Designing a minibinder against a bacterial DUF192 domain-containing protein

A leucine in one of the target's loops stood at the center of the starting interface, with two binder helices gathered around it. The target was a bacterial DUF192 domain-containing protein, and the binder had 69 residues. All structures and effects on binding described here were estimates from computation, and none was measured.

Target sequence: MLLILVPALCGCASDDYPAAATSTVSSSLPQKVVFRSAGGDTVLTVEVADTSAGRARGLMGRTSLDAENGMIFVWQLPVREEFWMKDTLIPLSIAFISVDGAIIDIQDMEPETVISHVPPQPYIMAIEANQGYFEQHGIRIGDRAELTGGA

Starting binder sequence: MSRYAEEILELLERGEFDEDTEYEVLVALFEEYRRNRTDSEADREFGRRLFAVIEEYQYRYEGLRYRRQ

A model of the two together, with the target as the first chain:
């Protein structure tokens, strides 16, 4: 996904460069997704899964996820990757985001199931949150989602 | 889209790159498309062609990976 090329991570012009040993305020600070809906904007704090290993791991093994926290899965090109809930212990909902930044599908996913979850079209980002999060906040198919601090 | 972007897409459509180079070129071209596309018919056609090449790349190389789910 081109969003993985997020210059903000590199564009911080900063960070752990000098010693690598010094703690820095870098683009590794929690990222946020802004959902733009008819009723207004909603913000979700996300961990970013932008590597093959990180995406495969996802939220496996987590026993809880704070109500306003989630995970965003990011690719450099549009994909047809399938999601499942193997070794995933909490109920989740997933929103699939097109290259244009629109939510194209939202699905609920049950813990520890191996049913494949995939939208009807290619997507470039996917966002996982506690099950029911999108419905609770009036976030629907067609709404926009943007990863901030990445552009 | 620029004339150079069109020429690169034509090369991709002909299969002129090896796997690693093709991926890098696709990512760069997709990035340029996303940044520069307009609502014009020409850009919609360019996008349609670009997505087709991306899908062919993924079938060719993801078909070698297992669906482990």
């Amino acid at each position: 996904m081109l969003l993985i090329l997020v210059p903000a991570l590199c564009g911080c012009a900063s960070d752990d460069y000098p010693a690598a040993a010094t703690s820095t305020v870098s683009s590794s600070l929690p990222q946020k997704v802004v959902f733009r809906s008819a009723g207004g904007d909603t913000v979700l704090t996300v961990e970013v899964a932008d590597t093959s290993a990180g995406r495969a791991r996802g939220l496996m093994g987590r026993t809880s996820l704070d109500a306003e926290n989630g995970m965003i899965f990011v690719w450099q090109l549009p994909v047809r990757e399938e999601f499942w809930m193997k070794d995933t212990l909490i109920p989740l909902s997933i929103a699939f985001i097109s290259v244009d930044g629109a939510i194209i599908d939202i699905q609920d996913m049950e813990p520890e199931t191996v049913i494949s979850h995939v939208p009807p079209q290619p997507y470039i980002m996917a966002i996982e949150a506690n099950q029911g999060y999108f419905e609770q906040h009036g976030i629907r198919i067609g709404d926009r989602a943007e990863l901030t601090g990445g552009a | 889209m620029s004339r150079y972007a069109e020429e690169i897409l034509e090369l991709l459509e002909r299969g002129e790159f090896d796997e690693d180079t093709e991926y890098e070129v696709l990512v760069a071209l997709f990035e340029e498309y996303r940044r520069n596309r307009t609502d014009s018919e020409a850009d919609r056609e360019f996008g349609r062609r670009l997505f087709a090449v991306i899908e062919e790349y993924q079938y060719r190389y993801e078909g070698l990976r297992y669906r482990r789910q």

The binder's second and third helices covered that leucine, Leu77, and the nearby target residues Pro78, Val99 and Ile124. Salt bridges to the target's Arg80, Glu82 and Asp100 bordered this nonpolar patch. Each step introduced substitutions into the incumbent, the best design up to that point.

Step 1. Relative to the incumbent, I54V with Q58K seemed to disfavor the modelled complex strongly. In the binder's third helix, Ile54 had rested against the target's Leu77 and Pro78, while Gln58 hydrogen-bonded to the Pro78 backbone. A shorter branch and a new charge may have disturbed both, but no reliable binding geometry emerged. The starting design stayed.

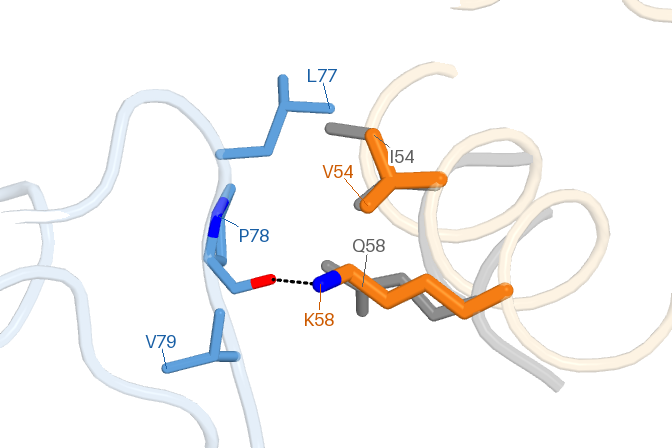
Q58K and I54V beside the target's Leu77, Pro78 and Val79, with old side chains gray, new ones orange and target residues blue. Only one of the repeated predictions is pictured each time, with dashes for its possible hydrogen bonds; the text goes by what most predictions agree on, which may be fewer bonds.

Step 2. Against the target, the F30L, Y59S form was predicted to perform worse than the incumbent. Phe30, in the binder's second helix, had spanned the target's Leu77, Pro78, Val99 and Ile124. Leucine reached only Leu77 and Val99, and the binder shifted. Position 59 made no lasting contact in either form. Lost coverage, with nothing gained in return, may explain why the pair was set aside.

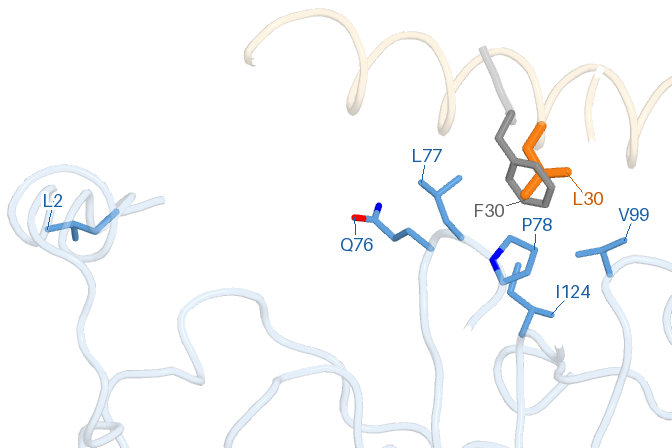
F30L near the target's Leu77, Pro78, Val99 and Ile124.

Step 3. With L26M, V27R, F51A and I54V in the binder, its predicted affinity fell steeply. All the replaced residues had lain on the target's nonpolar patch, Leu26 and Val27 against Leu77, Phe51 against Pro78 and Val99, and Ile54 against Leu77 and Pro78. Removing bulk while adding charge plausibly disrupted this surface. The variant could not be placed with confidence and was dropped.

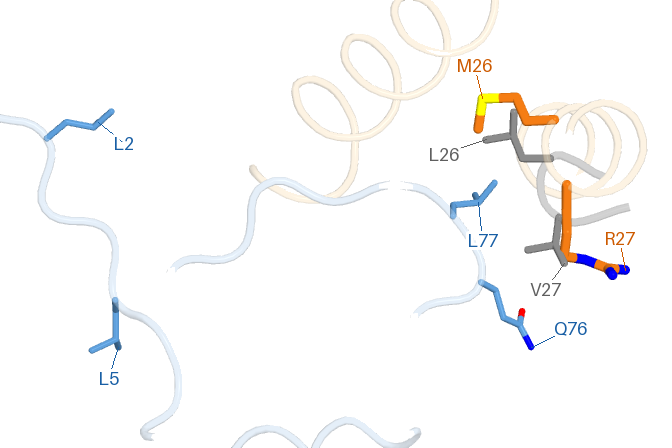
V27R and L26M near the target's Gln76 and Leu77.

Step 4. V27Y, I54M and E55Y together were expected to weaken binding greatly. They altered the binder's branched side chains flanking the target's Leu77 and removed the acid that had paired with its Arg80. Without a trustworthy model of the complex, crowding could not be distinguished from loss of the salt bridge. The incumbent remained.

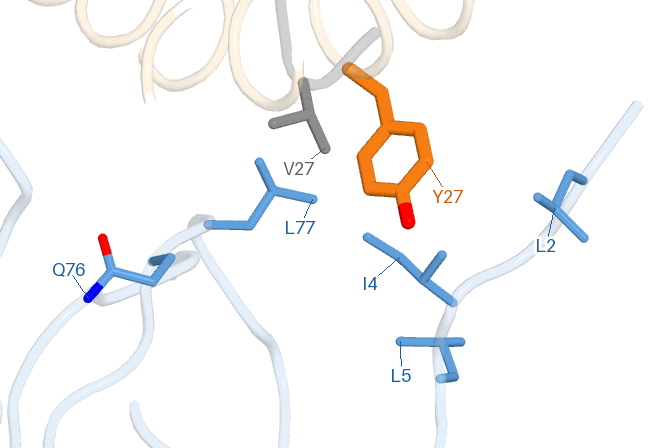
V27Y near the target's Gln76 and Leu77.

Step 5. The binder received L26F, F30L, E31R and Y59F, and the computed outcome was a large decline. Positions 31 and 59 had held no steady contact, so suspicion fell on the exchange of ring and aliphatic shapes over the target's Leu77. The placement was too uncertain to confirm this, and nothing was kept.

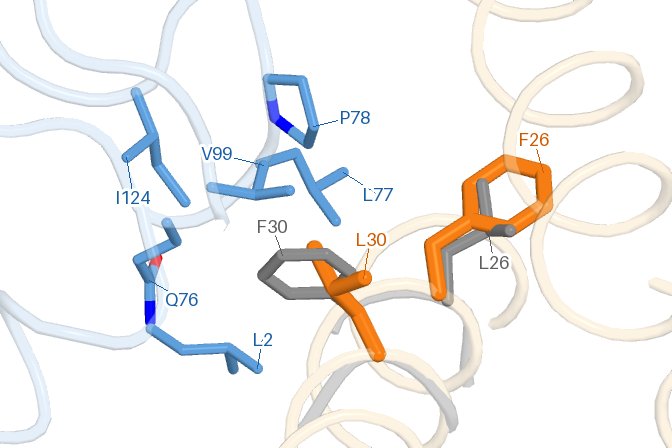
F30L and L26F, laid onto the earlier design's pose, near the target's Leu77, Pro78 and Val99.

Step 6. Carrying Y23P and R34E, the modelled complex appeared far less stable than the incumbent's. The binder's Tyr23 had hydrogen-bonded to the target's Gln76 and leaned on Leu77, while Arg34 grazed Val99. Proline cannot supply that bond and may strain a helix, and glutamate reversed a charge near the target's acidic Asp100. No dependable arrangement was found, and both were discarded.

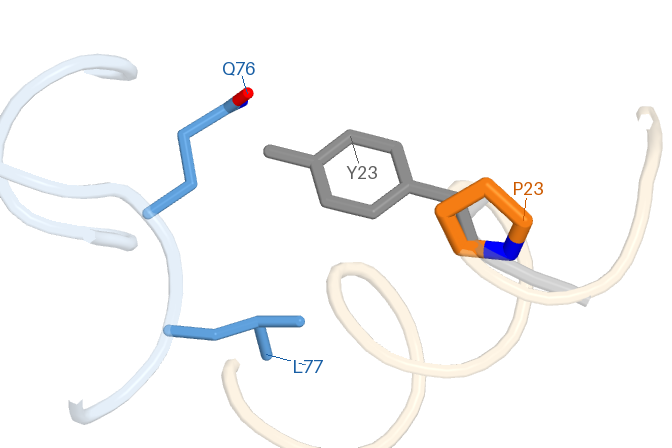
Y23P, laid onto the earlier design's pose, beside the target's Gln76 and Leu77.

Step 7. Relative to the incumbent, E55R, Q58E, Y59P and R67H seemed to disfavor association in the model. The binder's Arg55 now faced the target's Arg80 with like charge. Glu58 took over the salt bridge but came close to the target's Glu81. In the binder's tail, His67 touched the target's Ala56 and gave up the pairing with Glu82. Repulsion, perhaps with a proline-distorted helix, probably outweighed the new bridge. The shifted variant was not retained.

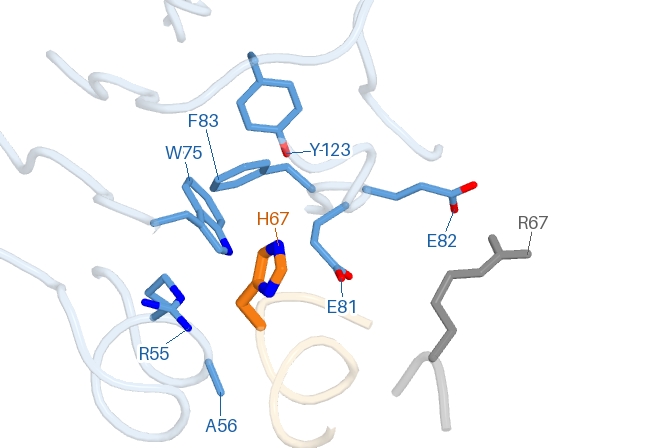
R67H near the target's Ala56, Glu81 and Glu82, with the old binder laid onto the new pose.

Step 8. The Y23R, R67M, R68L form was predicted to perform better against the target, and it became the incumbent. The binder's Arg68 had only brushed the surface. Leu68 settled among the target's Arg55, Trp75, Glu81 and Phe83, and its backbone hydrogen-bonded to those of Glu82 and Trp84, much as in a sheet. Met67 traded a salt bridge for packing on Glu82, Trp84 and Ser116. As the binder shifted, its Gln69 reached the target's Met60 and Asp87, while Arg23 preserved the bond to Gln76. The nonpolar tail had apparently become a second anchor, although no substitution was tested alone.

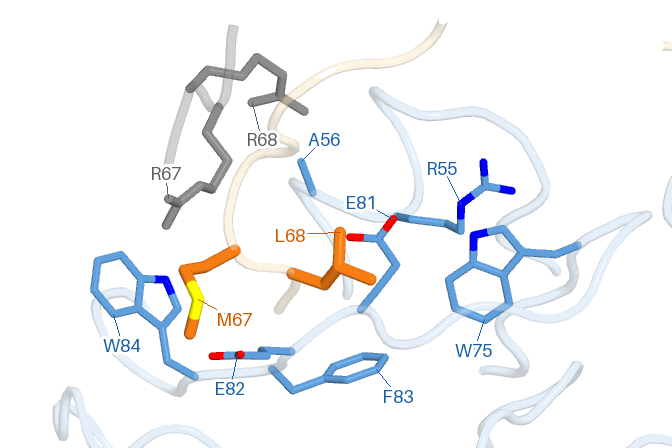
R68L and R67M near the target's Arg55, Trp75, Phe83 and Trp84, with the old binder laid onto the new pose.

Step 9. When the binder carried F51M, V53A, E55D and Q58N, its predicted affinity rose, and all were carried forward. Met51 kept the target's Pro78 and Pro122 but released Val99. The shorter Asp55 preserved the bridge to Arg80 and also packed against it, Asn58 still bonded to the Pro78 backbone, and Ala53 made no steady contact. The binder's Gln69 gained a hydrogen bond to Asp87. Shorter polar side chains may have made the same bonds at less cost in flexibility.

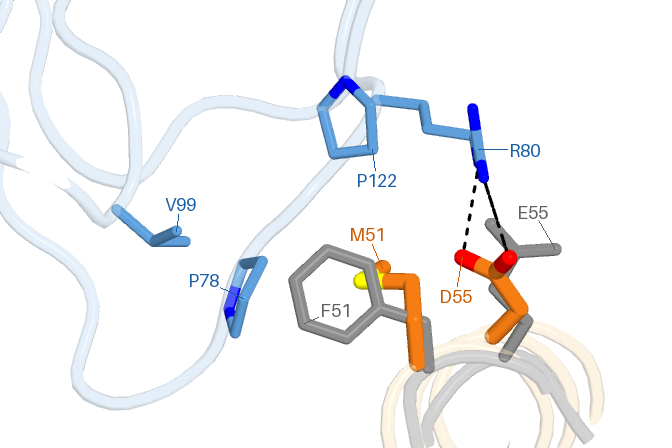
F51M and E55D near the target's Pro78, Arg80, Val99 and Pro122.

Step 10. F30V, R35E, M51V and E62G were expected to improve binding, and they entered the incumbent. Direct packing actually shrank, with the binder's Val30 touching only the target's Leu77 and Val51 only Pro122, and Gln69 lost contacts with Trp84 and Asp87. Positions 35 and 62 stayed clear of the target. However, the binder moved so that its Tyr33 lay on Val99 and Asp100 and hydrogen-bonded to the latter. Unlike in step 2, a smaller residue 30 came with a compensating contact, which may explain the difference.

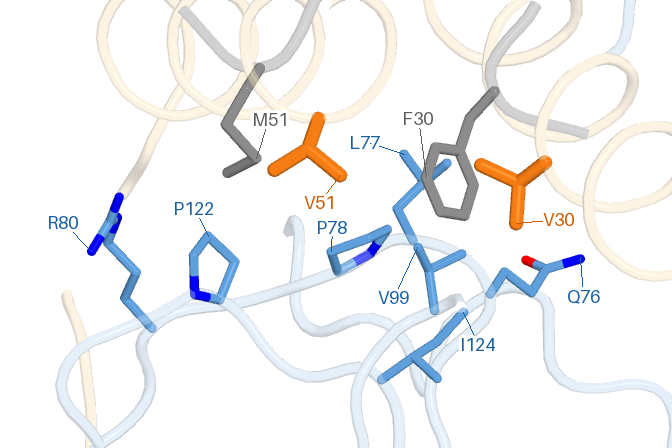
F30V and M51V near the target's Leu77, Pro78, Val99 and Pro122.

Step 11. E24K and R34S were introduced, and the computed result was a large decline. The binder's Glu24 had only skimmed the target's N-terminal segment, but Arg34 by now lay across Val99 and Ile124. Serine lacks the long hydrocarbon stem for such packing, a possible cause that the unresolved geometry left unconfirmed. The incumbent stood.

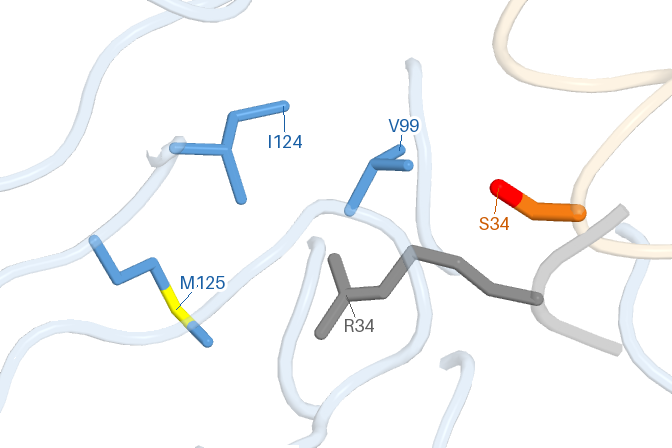
R34S near the target's Val99, Ile124 and Met125.

Step 12. With Y4E and D39E, the modelled complex appeared more stable, and both were adopted. Position 4, in the binder's first helix, made no steady contact before or after. In the loop following the second helix, Glu39 formed a salt bridge to the target's Arg144 that aspartate had not, presumably thanks to its extra methylene. The binder's Gln69 also regained its bond to the Asp87 backbone.

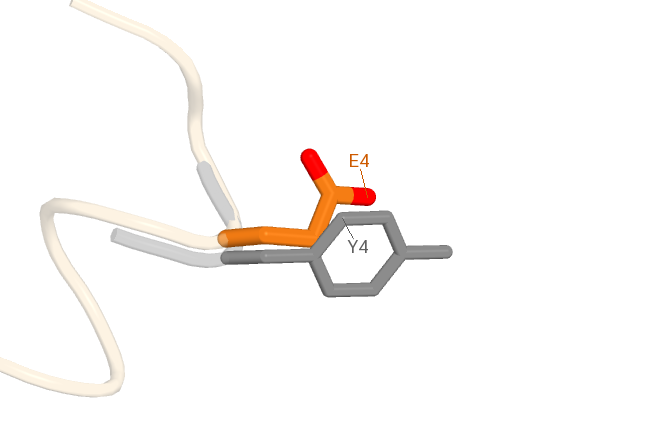
Y4E, with no target residue close enough to be drawn.

Step 13. Relative to the incumbent, D55E, L64R and L68R seemed to disfavor the computed complex. The binder's Glu55 still paired with the target's Arg80, and Arg64 found no partner. Arg68 kept leucine's packing and backbone bonds and added a bridge to Glu81, but put positive charge beside the target's Arg55. The binder shifted, and Asn58 and Gln69 lost their bonds to the Pro78 and Asp87 backbones. The extra bridge apparently did not repay these costs, and the set was rejected.

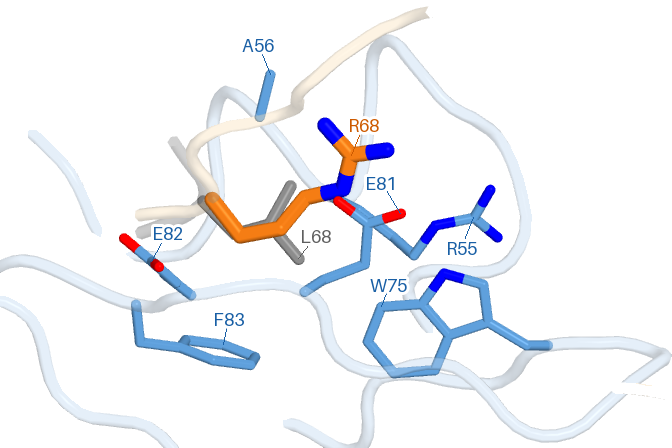
L68R among the target's Arg55, Trp75, Glu81 and Phe83.

Step 14. The S2D, E22D, L64R, M67R form was predicted to perform worse than the incumbent, which remained. Only position 67 was in steady contact with the target. Arginine there hydrogen-bonded to Ser116 and the Val114 backbone but lost methionine's contact with Phe83. The binder's Gln69 gained contacts at Ala56, Gly58 and Leu59 while losing its Asp87 backbone bond. Nonpolar packing may have suited this spot better than added polar bonds.

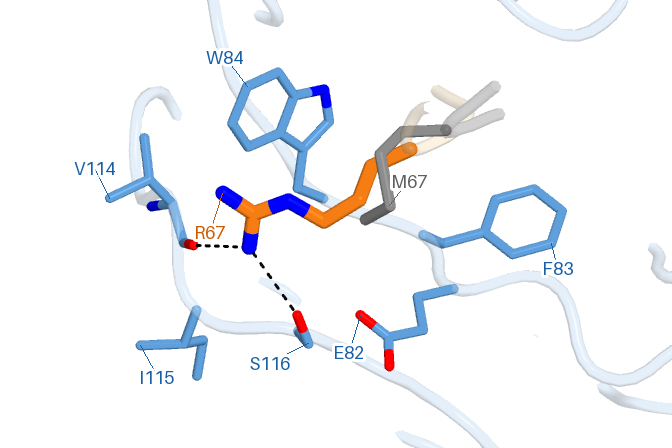
M67R near the target's Phe83, Trp84, Val114 and Ser116.

Step 15. With L26V, L64H and L68K in the binder, predicted affinity fell sharply. Val26 still touched the target's Leu77, and His64 made no steady contact. Lys68, however, kept only Arg55, losing Trp75, Glu81, Phe83 and the backbone pairing. The binder moved, and its Val27 and Met67 slipped from Gln76 and Glu82. Release of the tail anchor was the likeliest cause, and the variant was dropped.

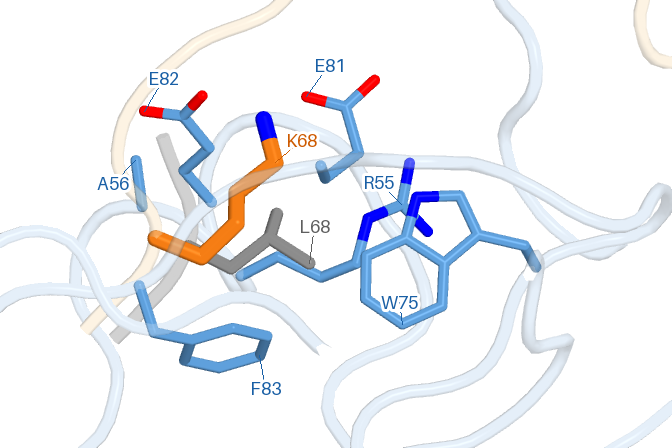
L68K near the target's Arg55, Trp75, Glu81 and Phe83.

Step 16. R23N, V27A, G63R and L64R were expected to weaken binding. The binder's Asn23 no longer bonded to the target's Gln76, and Ala27 scarcely reached Gln76 or Leu77. Both side chains seemed too short for their partners, and the new tail arginines engaged nothing. None was kept.

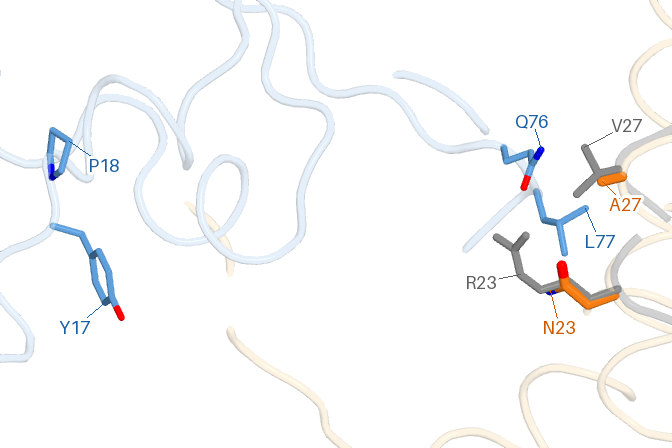
V27A and R23N beside the target's Gln76 and Leu77.

Step 17. The binder was given R65K and M67D, and the computed outcome was a decline. Lys65 lost arginine's salt bridge to the target's Glu81. Asp67 kept Trp84 but gave up packing on Glu82, Phe83 and Ser116, and probably suffered from its like charge beside Glu82. The binder's Gln69 exchanged its Asp87 backbone bond for one to Lys86. The incumbent was unchanged.

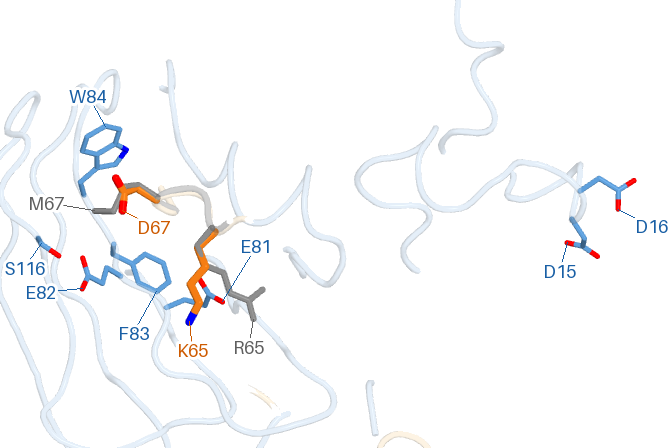
M67D and R65K near the target's Glu81, Glu82, Phe83 and Trp84.

Step 18. Carrying V30A, L68W and Q69N, the modelled complex appeared far less stable, and it was set aside. The binder's Ala30 retreated further from the nonpolar patch. Trp68 kept the backbone pairing and additionally touched the target's Ser52 and Ala56, but Asn69 lost Ala56 and Asp87 while rearranging its hydrogen bonds, and Arg65 lost Glu81. The bulky ring and shorter amide may have unsettled the tail, though the contacts did not fully explain so large a drop.

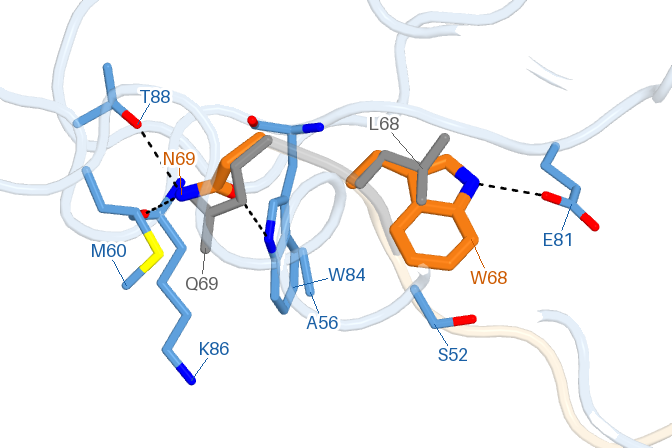
Q69N and L68W near the target's Ala56, Met60, Trp84 and Thr88.

The best design overall was that of step 12, which combined the substitutions of steps 8, 9, 10 and 12. Its interface was modelled with confidence, and it was predicted to bind far better than the start.

Final binder sequence: MSREAEEILELLERGEFDEDTEREVLVALVEEYRENRTESEADREFGRRLVAAIDEYNYRYGGLRYMLQ

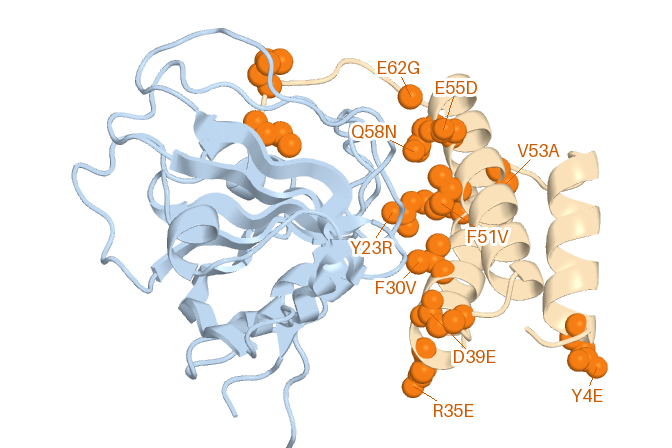
The whole final complex, with the target pale blue, the binder pale orange and side chains that differ from the start as orange spheres.

The predictions favored a binder with two anchors. In the first, the binder's Leu26, Val27 and Ile54 enclosed the target's Leu77, while Tyr33 and a long Arg34 covered Val99. Valine sufficed at positions 30 and 51 once Tyr33 was engaged. In the second, nonpolar Met67 and Leu68 lay against the target's Trp75, Phe83 and Trp84, with the backbone of residue 68 paired to the target's and Gln69 reaching Asp87 and Thr88.

Around these anchors, the models preferred complementary polar groups. The binder's Arg23 met the target's Gln76, Arg37 met Asp100, Glu39 met Arg144, Asp55 met Arg80, Asn58 met the Pro78 backbone, and Arg65 met Glu81. They disfavored designs with charge at 67 or 68, tryptophan at 68, like charge facing Arg80, proline in the contacting helices, or replacements at 26, 27, 34 and 54. Since substitutions always came in groups, each of these preferences remained an inference.